# Side-chain swaps in a minibinder against ribosomal protein S18-alanine N-acetyltransferase

The binder covered a patch of β-strands and adjoining loops on ribosomal protein S18-alanine N-acetyltransferase from Pseudomonadota. On this surface, valines and leucines lay among acidic side chains and arginines.

Target sequence: MAHTVRPASPVDASGLAAIDTRVNISPWTETQFAAACAGGEGNHAWALVVEEDGRLEGFVVVSQVLDEATLLSIAIAPPQQRRGLGRLLLSAALARAQRDGAQRCLLEVRETNVAARRLYTENGFALDGVRKNYYPCEGGREDAVLMSKELKGTANECA

Starting binder, 63 residues: RSKRLDEIIKKAKRYIAHYKKEYPTYSDDTLINIVMHQMRYYIYDLSEEDKNEVREELRKALQ

Predicted starting complex, target first:
Amino acid sequence: MAHTVRPASPVDASGLAAIDTRVNISPWTETQFAAACAGGEGNHAWALVVEEDGRLEGFVVVSQVLDEATLLSIAIAPPQQRRGLGRLLLSAALARAQRDGAQRCLLEVRETNVAARRLYTENGFALDGVRKNYYPCEGGREDAVLMSKELKGTANECA
Amino acid sequence: RSKRLDEIIKKAKRYIAHYKKEYPTYSDDTLINIVMHQMRYYIYDLSEEDKNEVREELRKALQ
């Protein structure tokens, strides 16, 4: 198999920032990625990366506190979009979150991000609500869609 | 107070107890702000009055 999913570490931060800058309107900084990947006391965030032939192709960042996980970001480098890497990363992140005790995963996503919303819906996320004018965009602001997935009943399906 | 707001306050109190243990030197205001952010998916449609009630209940829980 040409690609693998693994935990991110702080040395990945520059590569994650490079991907994020290419695909997101409001990309995280290298420092923010390094903090999310650092581990340790009081750090609720973790990340997974997908690599192909040693090249970082995508990532997912999750924060988990008690029984709830929040998907903070997911991105695939543009040449690799549509190769199922988003689904692969999402499935791996949910499995780890569930293994770590999460019973629910929450997220928010731009209303106009049709590809991400489709990915989430196809993977069992349900619509919870809308935050009006939450995200800045060109010419104004746009809504955020709030979605969640229950994890308690799905652990065995990912094994 | 509504049943929904009571459930939100109960959940918020679980979070602030967790964060207080984890960050024992943070101020009450900082802990409350962290929890309000953590709770954002549950409180996004509350009035400012109801959000302030959540904050006040969290302050009481920290005393």
């Amino acid at each position: 198999m040409a690609h693998t999913v693994r935990p991110a570490s702080p040395v990945d931060a520059s590569g994650l920032a490079a991907i994020d800058t290419r695909v997101n309107i409001s990309p995280w900084t290298e420092t923010q990625f390094a903090a999310a990947c650092a581990g340790g006391e009081g750090n609720h965030a973790w990340a997974l990366v997908v690599e192909e032939d040693g090249r970082l192709e995508g990532f997912v960042v999750v924060s988990q506190v008690l029984d709830e996980a929040t998907l903070l970001s997911i991105a695939i480098a543009p040449p690799q979009q549509r190769r199922g890497l988003g689904r692969l990363l999402l499935s791996a992140a949910l499995a780890r979150a569930q293994r770590d005790g999460a019973q629910r995963c929450l997220l928010e996503v731009r209303e106009t991000n049709v590809a991400a919303r489709r990915l989430y819906t196809e993977n069992g996320f349900a619509l919870d609500g809308v935050r009006k004018n939450y995200y800045p965009c060109e010419g104004g602001r746009e809504d955020a869609v709030l979605m969640s997935k229950e994890l308690k009943g799905t652990a065995n399906e990912c094994a | 107070r509504s049943k929904r707001l009571d459930e939100i306050i109960k959940k918020a109190k679980r979070y602030i107890a967790h964060y207080k243990k984890e960050y024992p030197t943070y101020s009450d205001d900082t802990l409350i702000n962290i929890v309000m952010h953590q709770m954002r998916y549950y409180i996004y449609d509350l009035s400012e009055e109801d959000k302030n009630e959540v904050r006040e209940e969290l302050r009481k829980a920290l005393q």

All structures and binding effects described here were computed, not measured. Each candidate was made from the parent sequence, meaning the best design up to that point.

## 1. Q38R

Binder Gln38, in helix 2, rested against target Val65. Checked in silico, Q38R looked like a wash, and the parent sequence stayed. Arg38 kept the Val65 contact and hydrogen-bonded to target Ser63 and the Glu68 backbone. The cost of partly burying a charge may have offset those bonds.

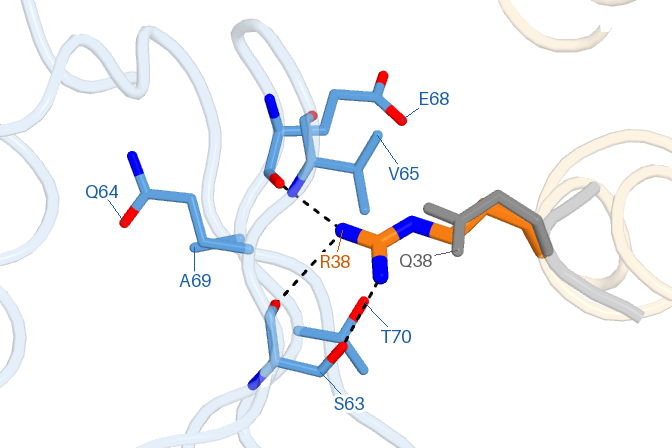
Q38R, with the old side chain gray, the new one orange, and target residues including Ser63, Val65 and Glu68 blue. In every panel, a dashed line is a polar contact in that particular model; the text counts only contacts that most of the models share.

## 2. Q38N

This swap shortened binder Gln38, the neighbor of target Val65, by one methylene. With Q38N introduced, predicted affinity fell. No reliable bound arrangement emerged, but asparagine was plausibly too short to reach the valine.

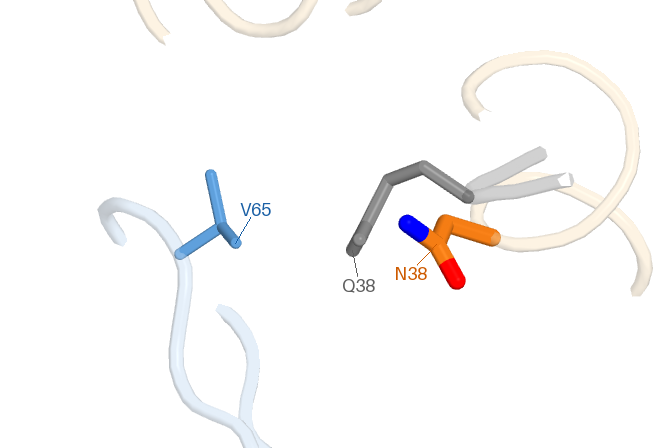
Q38N with target Val65.

## 3. H18V+Y19F+Y41L

In binder helix 1, His18 touched target Val65 and Leu66, and Tyr19 touched Val65. Tyr41, in helix 2, lay on target Thr70, Leu106, Leu107, Glu108 and Leu146. My read of the prediction was a probable loss in affinity. The binder could not be placed with confidence, and no single swap could be blamed.

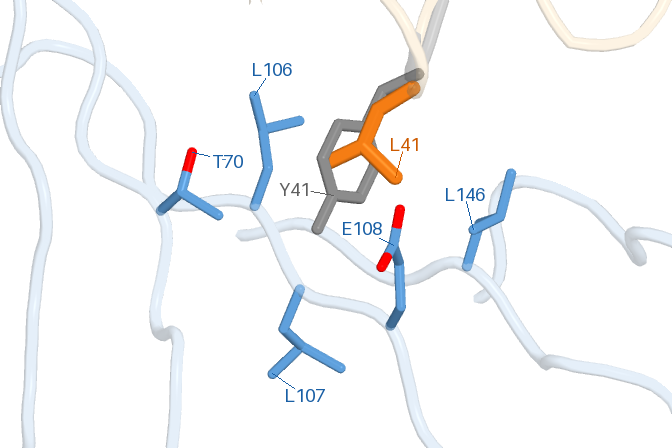
Y41L with target Thr70, Leu106, Leu107, Glu108 and Leu146.

## 4. Y41F

This candidate removed only the hydroxyl of binder Tyr41, whose ring covered the target strands around Leu106. In silico, Y41F looked like an upgrade, and it entered the parent sequence. Phe41 touched the same residues, so the contacts alone did not explain the gain. Perhaps this leucine-rich patch suited a ring with no polar group to strip of water.

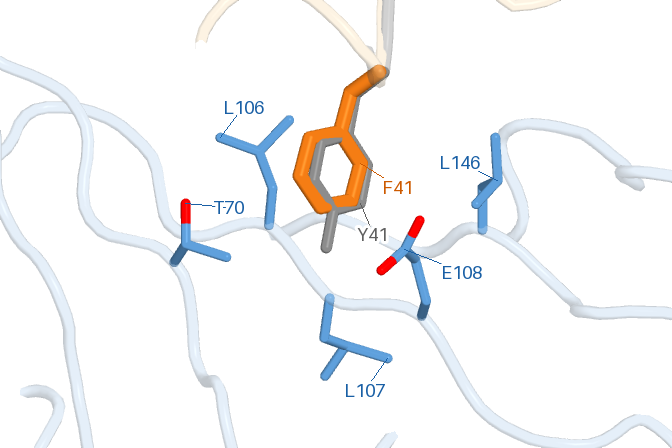
Y41F with target Thr70, Leu106, Leu107, Glu108 and Leu146.

## 5. Y15L

Binder Tyr15, in helix 1, lay against target Val65 and Leu66 and hydrogen-bonded to Glu68. With Y15L in place, modelled affinity dropped. Leu15 only grazed Val65 and Leu66, although binder Tyr42 gained packing against target Arg104. Leucine apparently could not replace tyrosine's combination of reach and hydrogen bonding.

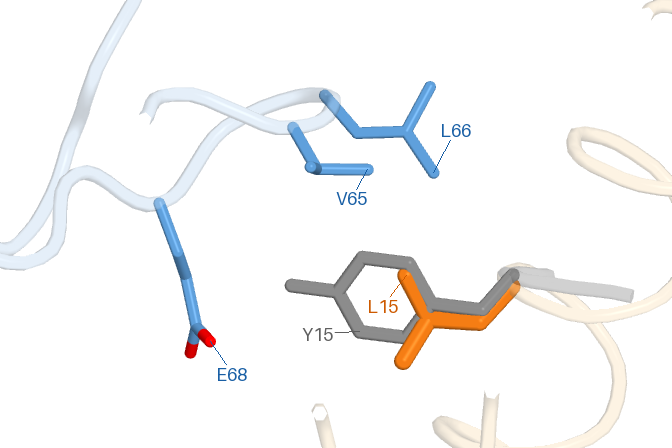
Y15L with target Val65, Leu66 and Glu68.

## 6. Y44I

Binder Tyr44, in a loop, sat against target Val130, Arg131 and Leu146. I read the computed result for Y44I as a probable large loss in affinity. There was no dependable pose to inspect. A flat ring can lie along an arginine side chain, which branched isoleucine may have been unable to imitate.

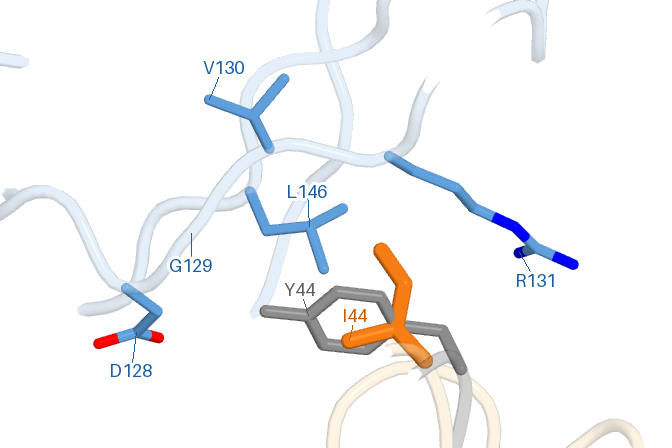
Y44I with target Asp128 through Arg131 and Leu146.

## 7. Y15I

Isoleucine replaced binder Tyr15, the partner of target Val65, Leu66 and Glu68. Checked computationally, Y15I looked like a downgrade. Ile15 merely brushed Leu66, while binder His18 lost its packing on target Val65 and binder Tyr44 lost its packing on target Arg131. As with leucine, hydrophobicity alone seemed insufficient here.

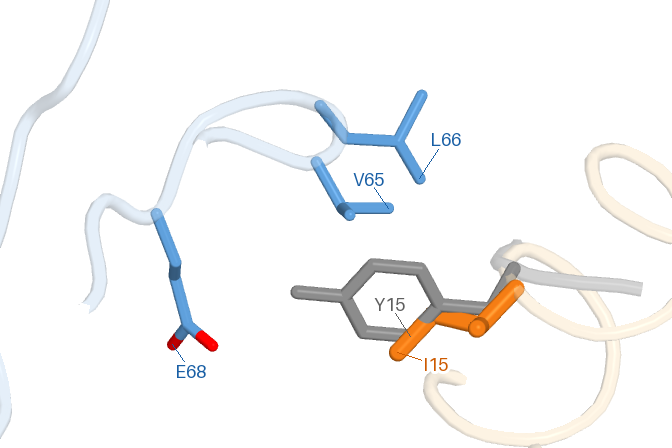
Y15I with target Val65, Leu66 and Glu68.

## 8. Y23L+Q38R+I43T

Binder loop residue Tyr23 hydrogen-bonded to the backbone of target Gly42. In helix 2, Gln38 touched target Val65, and Ile43 had no lasting target contact. With these swaps introduced, predicted affinity held about steady, and the candidate was set aside.

Leu23 traded the hydrogen bond for packing on target Glu41, Arg38 again bonded to target Ser63 and the Glu68 backbone, and Thr43 found no consistent partner. Gains and losses may have cancelled.

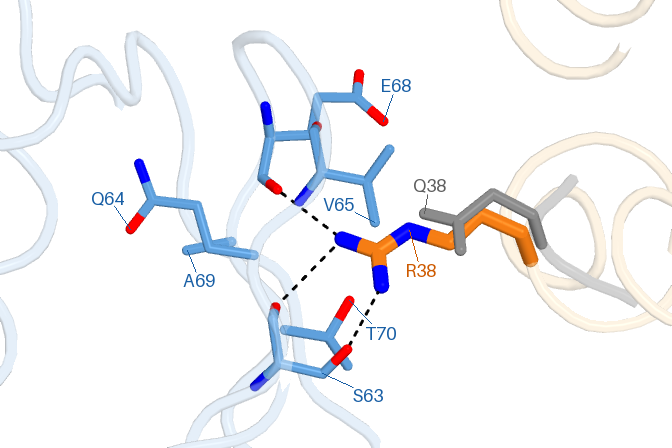
Q38R with target Ser63, Val65, Glu68 and their neighbors.

## 9. Q38F

An aromatic ring replaced the amide of binder Gln38 beside target Val65. My read on Q38F was a steep loss in predicted affinity. The model settled on no trustworthy pose. Taken with the asparagine and arginine results, this suggested that the site needed a long, flexible side chain with a polar end.

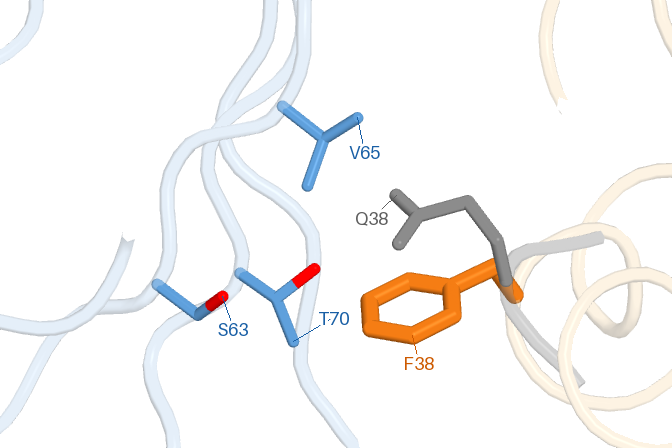
Q38F with target Ser63, Val65 and Thr70.

## 10. Y44E

This swap put a carboxylate where binder Tyr44 met target Val130, Arg131 and Leu146. In silico, Y44E looked like a major downgrade. Glutamate could in principle pair with Arg131, but no convincing complex appeared. Since isoleucine had also fared badly, the missing aromatic surface was the likely common cause.

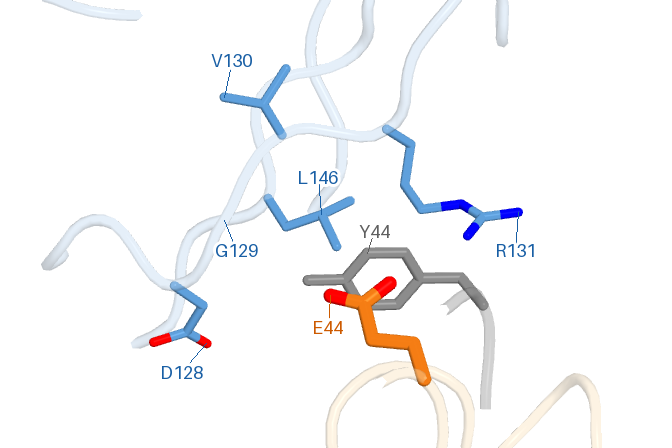
Y44E with target Asp128 through Arg131 and Leu146.

## 11. K11R

Binder Lys11, in helix 1, formed a salt bridge with target Glu68. With K11R introduced, computed affinity was essentially unchanged, so lysine stayed. Arg11 bridged to target Asp67 and Glu68 and also leaned on Glu68. Either positive side chain seemed adequate for this acidic spot.

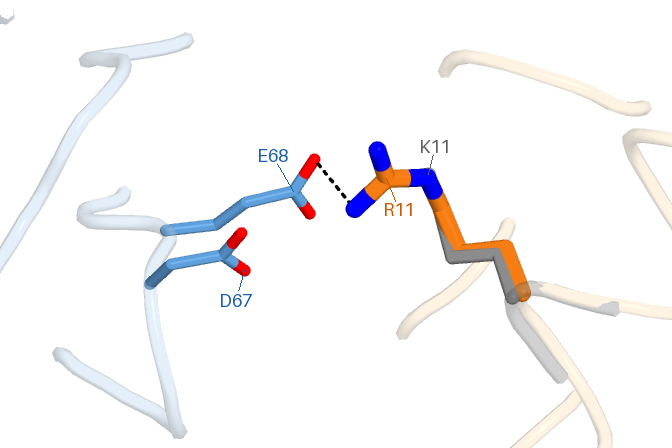
K11R with target Asp67 and Glu68.

## 12. E22N+R40M+F41M

Binder Glu22, in helix 1, touched target Gly42 and hydrogen-bonded to His44. In helix 2, Arg40 formed a salt bridge with target Glu108, and Phe41 covered the target's Leu106 patch. I read the prediction as a probable large loss in affinity. The binder's placement was uncertain. Losing the salt bridge, the ring or the His44 bond could each have mattered, and this candidate did not separate them.

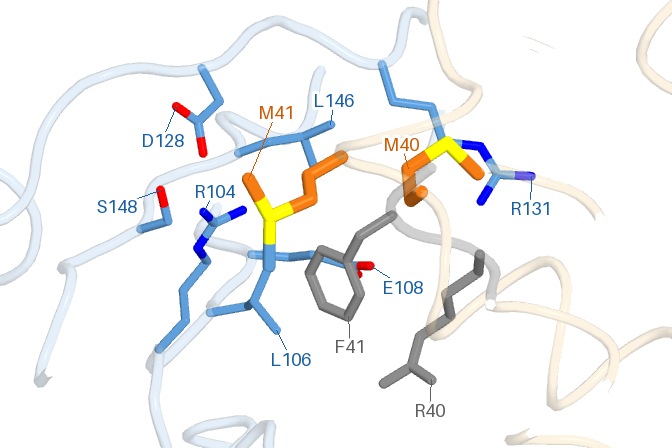
F41M+R40M with target residues including Leu106, Glu108, Arg131 and Leu146.

## 13. Y42D

Binder Tyr42, in helix 2, hydrogen-bonded to target Glu68 and Arg104 and rested on Glu68. Checked in silico, Y42D looked like a severe downgrade.

Asp42 made a salt bridge with Arg104 but brought negative charge close to Glu68. Binder Lys11 now sat near the like-charged target Arg104, and binder Phe41 lost target Thr70, although binder Tyr23 gained packing on target Gly42. A neutral hydroxyl can serve oppositely charged neighbors together, whereas aspartate probably attracted one while repelling the other.

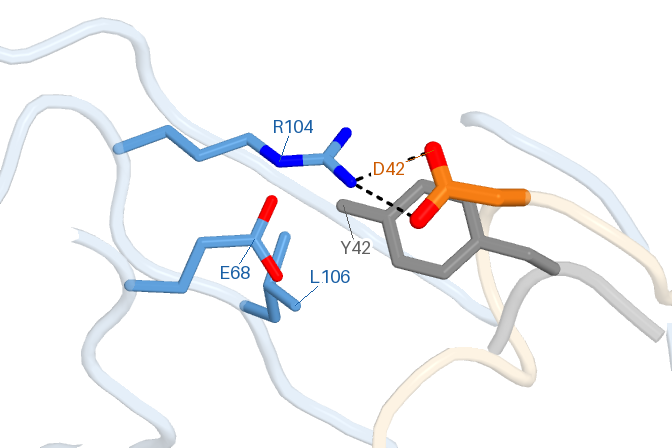
Y42D with target Glu68, Arg104 and Leu106.

## 14. R14Y+Y42R+Y44A

Binder Arg14, in helix 1, formed a salt bridge with target Asp67. Binder Tyr42 linked target Glu68 and Arg104, while binder Tyr44 covered target Val130, Arg131 and Leu146. With all three replaced, predicted affinity fell sharply, and no credible pose remained. That agreed with the earlier single swaps at positions 42 and 44 but left the effect of R14Y unknown.

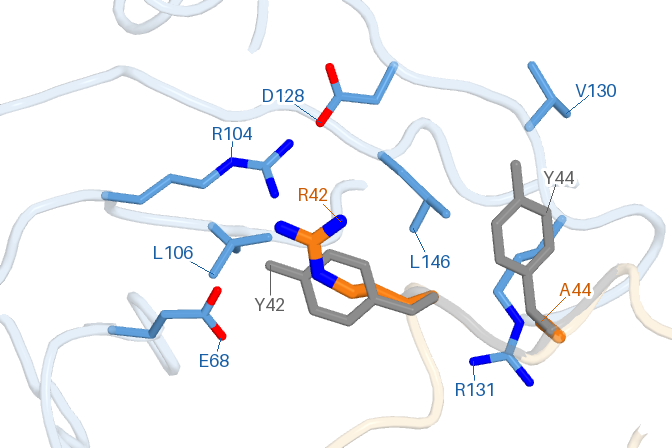
Y44A+Y42R laid onto the parent's pose, with target residues including Glu68, Arg104, Val130 and Arg131.

## 15. Y23L+I34M+Q38R

Binder Tyr23 bonded to the target Gly42 backbone, binder Ile34 in helix 2 had no stable target contact, and binder Gln38 touched target Val65. My read of the model was a probable gain in affinity, and all three swaps joined the parent sequence.

Leu23 only skimmed Gly42, and Met34 made no persistent target contact. Arg38 kept Val65 and bonded to target Ser63 and the Glu68 backbone. Candidate 8 had shared Y23L+Q38R without a gain, so Met34 may have helped here or Thr43 may have hurt there. The contacts did not settle which.

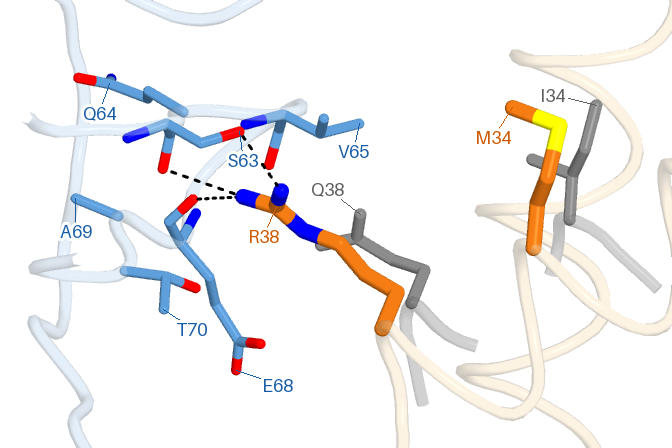
Q38R+I34M with target Ser63, Val65, Glu68 and their neighbors.

## 16. V35A

Binder Val35, in helix 2, had no sustained contact with the target. In silico, V35A looked like an upgrade, and it was carried forward.

Ala35 had no regular target partner either, but contacts shifted elsewhere. Binder His18 gained a hydrogen bond to the target Gly42 backbone, and binder Tyr19 settled against Gly42 and bonded to target Asn43. Binder Arg40 lost its packing on target Glu108 while keeping the salt bridge. The smaller side chain may have let helix 1 sit differently against the target loop.

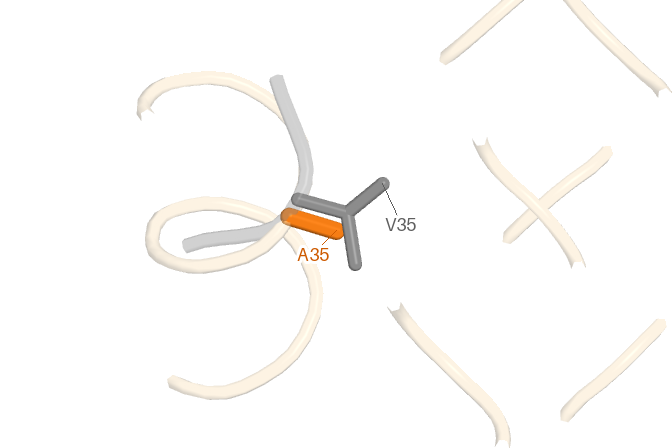
V35A, with no target residue near enough to be drawn.

## The resulting design

Candidate 16 was the best overall. It carried Y23L+I34M+V35A+Q38R+Y41F and was predicted to be far better than the starting binder, with a confidently modelled interface.

Final sequence: RSKRLDEIIKKAKRYIAHYKKELPTYSDDTLINMAMHRMRFYIYDLSEEDKNEVREELRKALQ

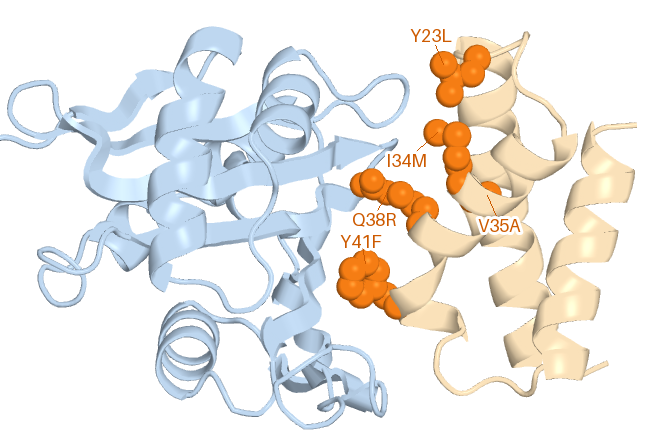
The whole final complex, with the target pale blue, the binder pale orange, and side chains that differ from the start as orange spheres.

## What the predictions favored

The predictions favored aromatic side chains at the heart of the interface. Binder Phe41 suited the target's Leu106 patch better than tyrosine did. Tyrosine beat every replacement tried at binder position 15, against target Val65, Leu66 and Glu68; at 42, between target Glu68 and Arg104; and at 44, along target Val130, Arg131 and Leu146.

Around these rings, the best design kept positive charges at binder positions 11, 14 and 40, facing target Glu68, Asp67 and Glu108 respectively. Binder His18, Tyr19, Glu22 and Tyr26 hydrogen-bonded to the target loop from Glu41 to His44. Binder position 38 favored a long polar side chain, either glutamine or arginine, and position 35 favored alanine over valine despite lacking a direct contact.

The predictions argued against aliphatic replacements for binder Tyr15, isoleucine or glutamate at 44, a short amide or bulky ring at 38, and a negative charge at 42 beside target Glu68.